# Minibinder variants against the cation-independent mannose-6-phosphate receptor

The starting design was an 80-residue minibinder whose strands and loops lay against the strands of an MRH domain from the human cation-independent mannose-6-phosphate receptor.

Target sequence: VNGTITNPINGKSFSLGDIYFKLFRASGDMRTNGDNYLYEIQLSSITSSRNPACSGANICQVKPNDQHFSRKVGTSDKTKYYLQDGDLDVVFASSSKCGKDKTKSVSSTIFFHCDPLVEDGIPEFSHETADCQYLFSWYTSAVCPL

Starting binder sequence: PLTPAQARRLARLGLTLRDQRRLGDASYIARFRDDDGYVVRLVVEIDERGRAKVRANFLPRPSSPNPAGARLHGRVIELP

Binder Ile29 and Val43 met a largely nonpolar patch formed by target Phe111, His127 and Leu135. Beside it, binder Arg18, Arg21, Arg31 and Arg41 made salt bridges to an acidic stretch containing target Asp85, Asp87 and Asp89. The binder loop around Asp25 reached target Lys104 and Asp131, while the loop beginning at Asn57 ran past target Ser126, His113 and Tyr139. All structures here were modeled rather than measured, so every effect on binding is a prediction.

1. The first round combined Ile29→Val + Phe58→Gln + Ser64→Val + Gly69→Leu, and the result scored above the starting design. Phe58 had rested against target His113 and Tyr139, whereas glutamine hydrogen-bonded to both of these polar rings. Val64 settled against target Asp115 and Tyr139, where serine had only grazed the surface. Val29 kept the contact with target Phe111, and Leu69, in a helix, just reached Tyr139. Elsewhere, binder Arg18 lost its salt bridge. A better-fitting loop may explain the gain, but no single replacement could be credited. All four were carried forward.

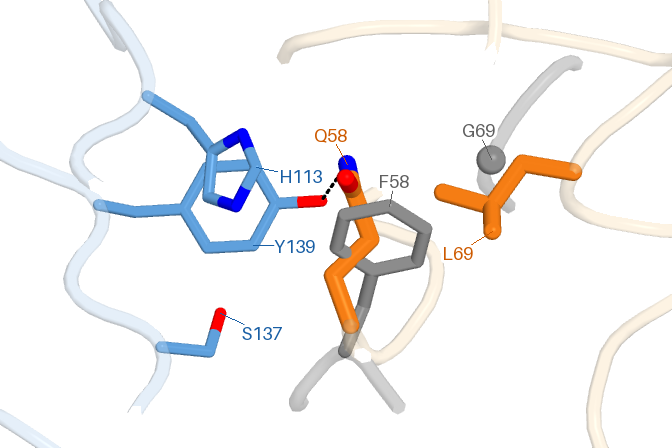
Phe58→Gln and Gly69→Leu are shown with target His113, Ser137 and Tyr139, with old side chains in gray, new ones in orange and target residues in blue. Each close-up shows one of several predicted models, with close polar atoms joined by dashes; a bond that most other predictions lack is treated as absent in the text.

2. Val64→Pro scored about level with the best design so far. Proline only brushed target Cys114, Asp115 and Pro116, giving up valine's closer fit, and neighboring binder Ser63 lost its hydrogen bond to Asp115. The salt bridge from binder Arg18 to target Asp85 returned, which may have offset these losses. Valine stayed.

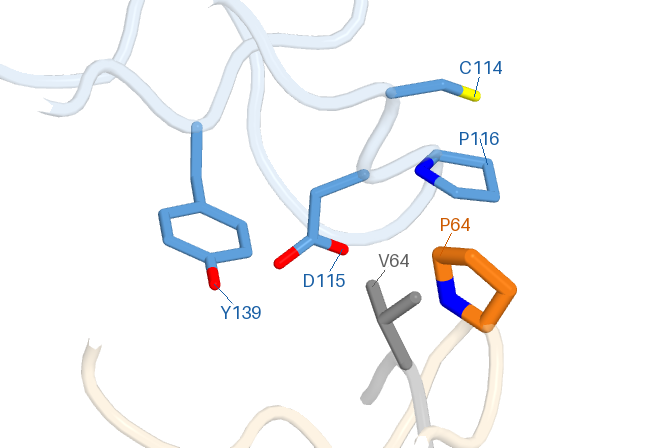
Val64→Pro is shown with target Cys114, Asp115, Pro116 and Tyr139.

3. The calculation neither favored nor disfavored Gly24→Lys + Gln58→Ile + Pro60→Phe + Val64→Ile. Lys24 made hydrogen bonds to the target backbone at Ser105, Asp131 and Cys132, from a loop position where glycine had offered little. In the other loop, Ile58, Phe60 and Ile64 found no lasting contact, so the added hydrophobic surface went unused. Gains in one loop may have balanced losses in the other, and the set was not kept.

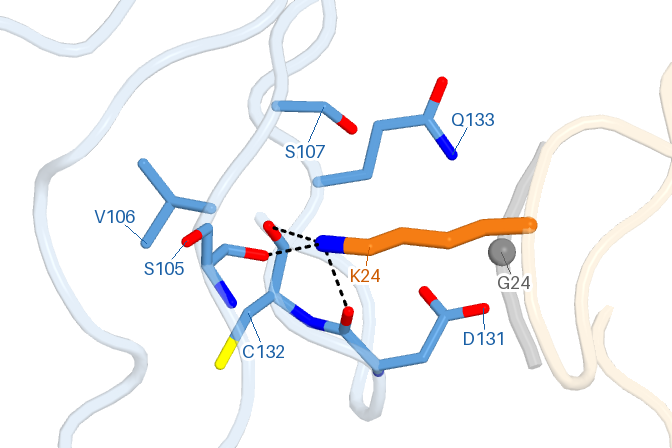
Gly24→Lys is shown with target residues including Ser105, Asp131, Cys132 and Gln133.

4. Val43→Ala + Gln58→Glu + Ser63→Asp + Ala70→Arg was roughly equivalent by the score to the best design so far. The shorter Ala43 hardly reached target His127 and Leu135. Glu58 kept a hydrogen bond to target His113 but not to Tyr139, and Asp63 lost serine's bond to target Asp115, as might be expected between acidic side chains. Helix position 70 stayed out of the interface. New contacts elsewhere, including binder Leu23 against target Leu135, may have compensated. None of these replacements was retained.

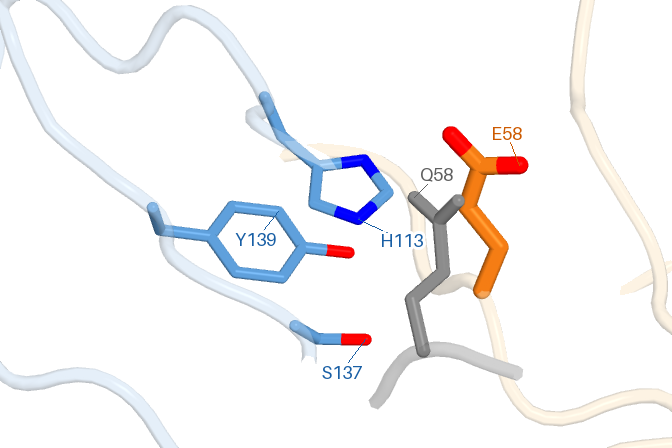
Gln58→Glu is shown with target His113, Ser137 and Tyr139.

5. Leu59→Arg was favored by the calculation over the best design so far. This loop position kept its backbone hydrogen bond to target Tyr139 and added a salt bridge to target Glu124, a partner that leucine could not satisfy. Adjacent binder Gln58 also came to lie against Tyr139. The new charge pair was the likeliest source of the gain, and Arg59 was carried forward.

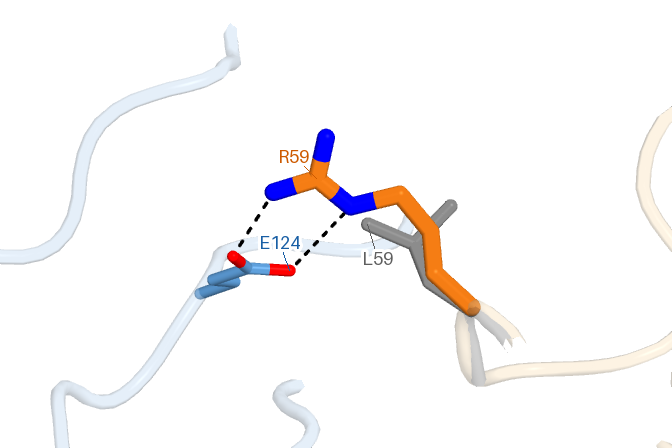
Leu59→Arg is shown with target Glu124.

6. With Arg31→Trp, the binder scored below the best design so far. From the second strand, arginine had hydrogen-bonded to target Gln84 and paired with target Asp85 and Asp87. Tryptophan still leaned on Gln84 but made none of these polar interactions. A bulky ring without a polar partner probably suited this acidic stretch poorly, and Arg31 remained.

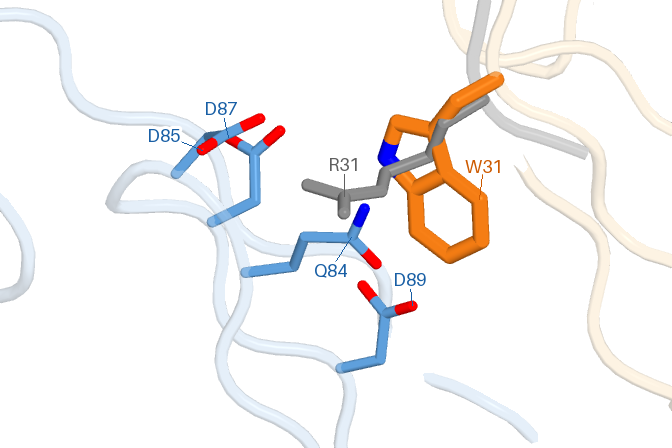
Arg31→Trp is shown with target Gln84, Asp85, Asp87 and Asp89.

7. Val64→Arg was slightly inferior by the score. Arginine lay along target Cys114, Asp115 and Pro116 and hydrogen-bonded to the Cys114 backbone, but it left Tyr139 and formed no salt bridge with Asp115. Proline had also left Tyr139 without penalty, so the contacts did not clearly explain the small decline. Val64 was kept.

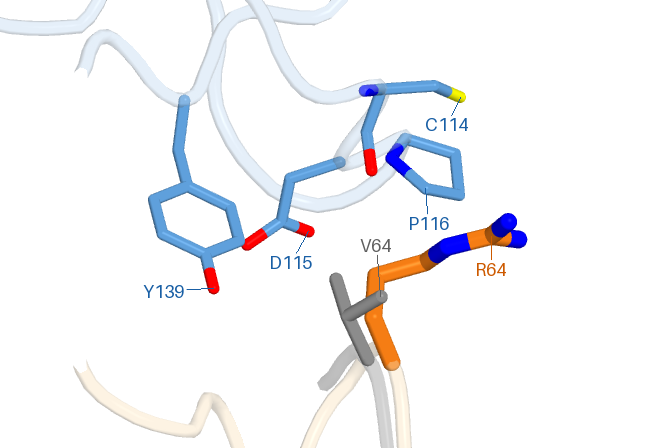
Val64→Arg is shown with target Cys114, Asp115, Pro116 and Tyr139.

8. Val43→Tyr scored far below the best design so far. Valine, on the third strand, had fitted against target Phe111, His127 and Leu135. Tyrosine kept the latter two but exchanged Phe111 for Thr129. A binder loop was also disturbed: Asp25 lost its close fit against target Lys104 and approached the like charge of target Asp131, while Ala26 lost its backbone bond to Asp131. The ring was probably too large for this central site and displaced the surrounding interface. It was not adopted.

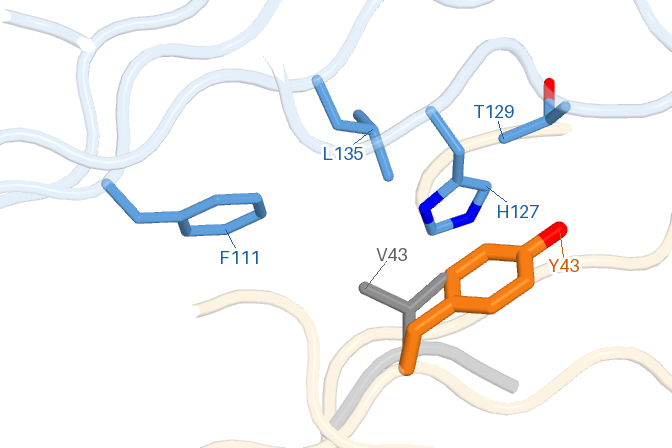
Val43→Tyr is shown with target Phe111, His127, Thr129 and Leu135.

9. At the same position, Val43→Pro left the score essentially unchanged. Proline held on to target His127 and Leu135, though not Phe111, and binder Arg55 gained a hydrogen bond to His127. Proline often disrupts strands, but it is close to valine in size. Together with the alanine and tyrosine variants, this suggested that compactness mattered more here than exact shape. Valine remained in place.

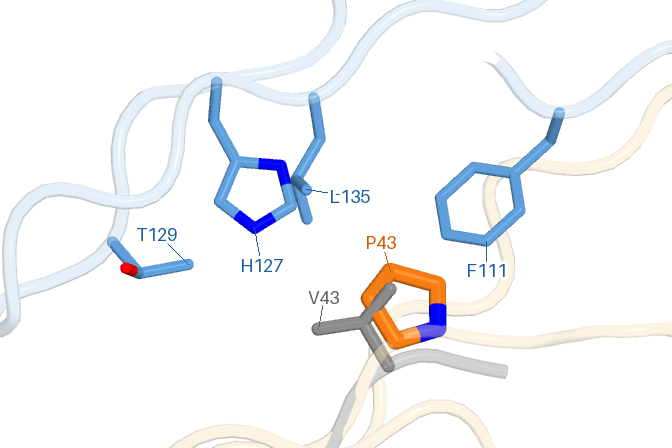
Val43→Pro is shown with target Phe111, His127, Thr129 and Leu135.

10. Ala26→Arg scored on a par with the best design so far. This loop residue bonded to target Asp131 through its backbone, which either amino acid could do. The arginine side chain added no salt bridge, so placing a positive charge near an acid was apparently not enough. Ala26 stayed.

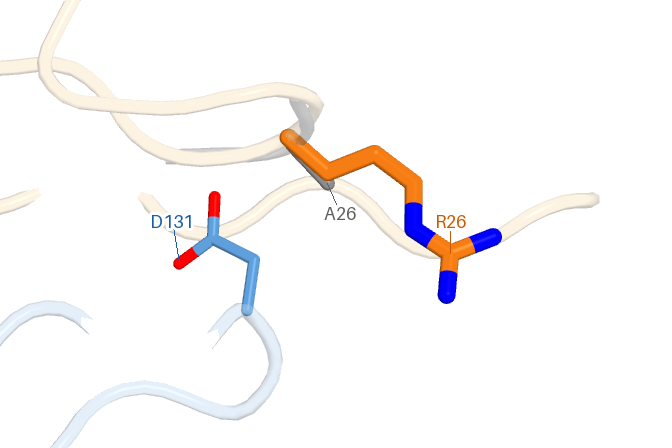
Ala26→Arg is shown with target Asp131.

11. The calculation slightly disfavored Arg21→Asn. Arginine had extended from the first strand across target Tyr82 to form a salt bridge with target Asp89, whereas the shorter, neutral asparagine reached only Tyr82. Binder Arg31 picked up Asp89 at the expense of its bridge to Asp85, which may have softened the loss. Arg21 was retained.

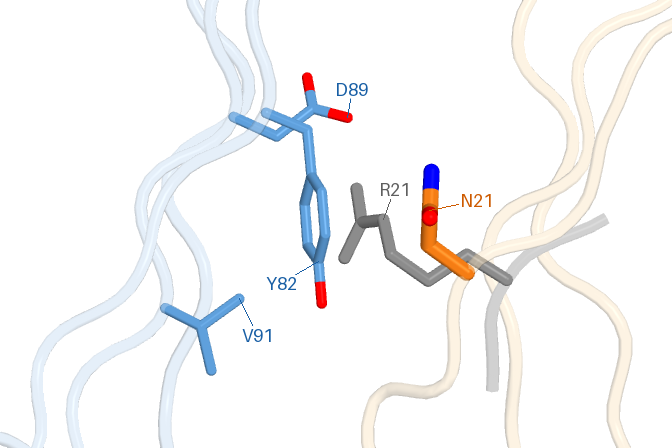
Arg21→Asn is shown with target Tyr82, Asp89 and Val91.

12. Asp19→Ser made no appreciable difference to the score. Although this first-strand aspartate had hydrogen-bonded to target Gln84 at the start, it made only glancing contact in the best design so far, and serine did the same. The position seemed peripheral and was left as it was.

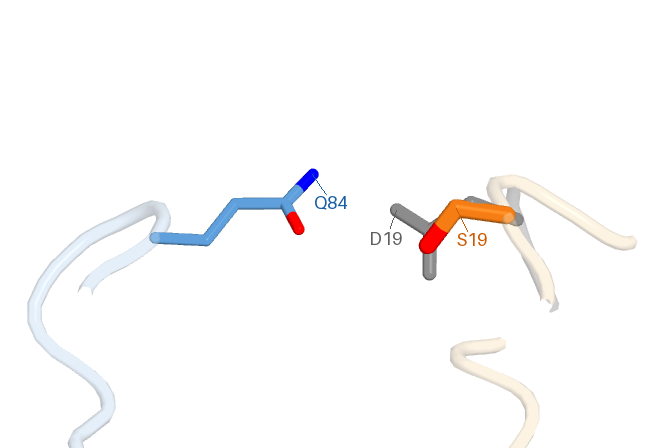
Asp19→Ser is shown with target Gln84.

13. Asn57→Pro was superior by the score to the best design so far. Asparagine had touched target Phe111 and hydrogen-bonded to target Ser126 and the Phe136 backbone. Proline stayed against Phe111 and bonded to Ser126 through its own backbone, but lost the link to Phe136. The contacts alone did not account for the gain, though proline's restricted backbone may have steadied the loop in a suitable shape. Pro57 was carried forward.

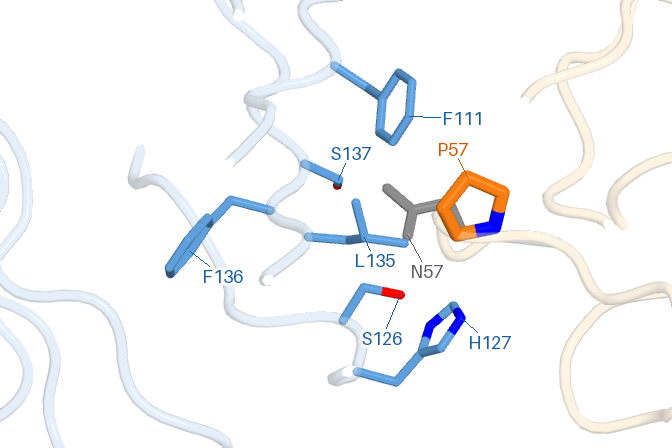
Asn57→Pro is shown with target residues including Phe111, Ser126 and Phe136.

14. Arg31→Tyr scored about the same as the best design so far. Tyrosine remained against target Gln84, losing arginine's hydrogen bond there and its salt bridge to Asp85, but gaining a hydrogen bond to target Asp89. Binder Arg33 took over the pairing with Asp85. Unlike the tryptophan variant, this one replaced the lost polar contacts, which may explain why it was tolerated. Arg31 stayed.

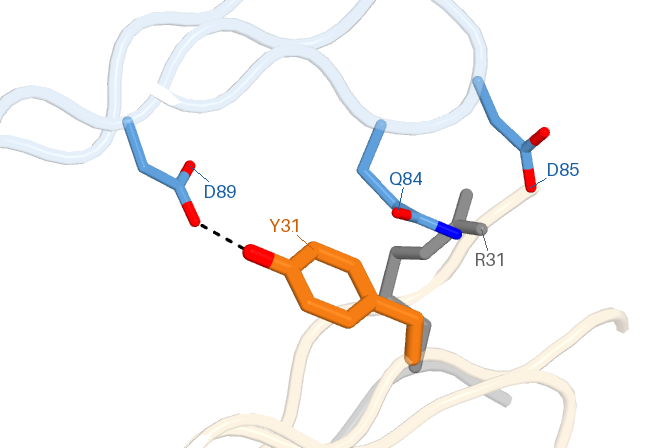
Arg31→Tyr is shown with target Gln84, Asp85 and Asp89.

15. Thr3→Ser + Arg18→Leu + Gln58→Glu + Val64→Asp was disfavored by the calculation. Position 3 lay outside the interface, and Arg18 had only skimmed target Asp85. Gln58 had bonded to the target Phe111 backbone and nestled among Phe111, Ser137 and Tyr139, whereas glutamate kept only Ser137. Asp64 lost valine's contacts with target Asp115 and Tyr139. Added negative charge near Asp115 may have unsettled the loop, but no replacement was tested alone, and Glu58 had appeared in a neutral set in round 4. The set was dropped.

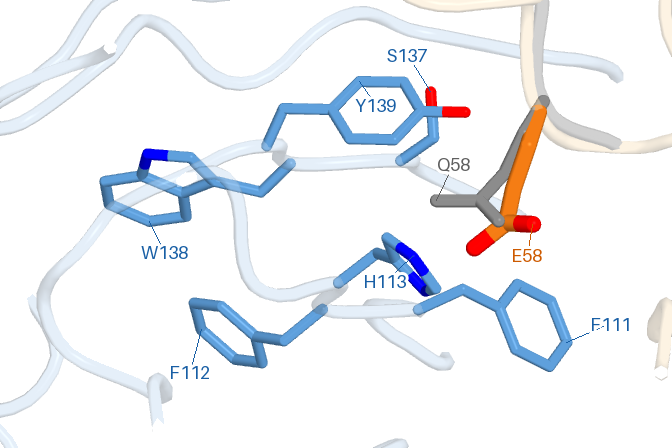
Gln58→Glu is shown with target residues including Phe111, His113, Ser137 and Tyr139.

The best design overall came from round 13 and carried Ile29→Val + Asn57→Pro + Phe58→Gln + Leu59→Arg + Ser64→Val + Gly69→Leu. It scored far above the starting design, and its interface was predicted with confidence.

Final binder sequence: PLTPAQARRLARLGLTLRDQRRLGDASYVARFRDDDGYVVRLVVEIDERGRAKVRAPQRPRPSVPNPALARLHGRVIELP

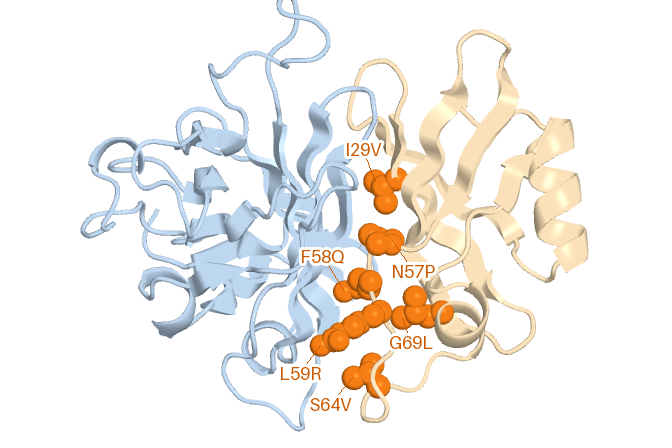
The final complex is shown with the target in pale blue, the binder in pale orange and the side chains that differ from the start as orange spheres.

Against this target, the predictions favored compact nonpolar side chains at the center, with binder Val29 and Val43 covering the patch of target Phe111, His127 and Leu135. They favored long, positive side chains at binder positions 21 and 31, which joined the unvaried Arg41 opposite target Asp85, Asp87 and Asp89, although a hydrogen-bonding tyrosine also served at 31. Binder residues 25 to 27 held target Asp131 largely through their backbone. In the long loop, the clearest preferences were proline at 57 and arginine at 59, the latter facing target Glu124, while Gln58 and Val64 near target Tyr139 entered as part of a favored group. The predictions argued most strongly against a bulky ring at 43, plainly against tryptophan at 31 and the set that put acids at both 58 and 64, and mildly against asparagine at 21 or arginine at 64.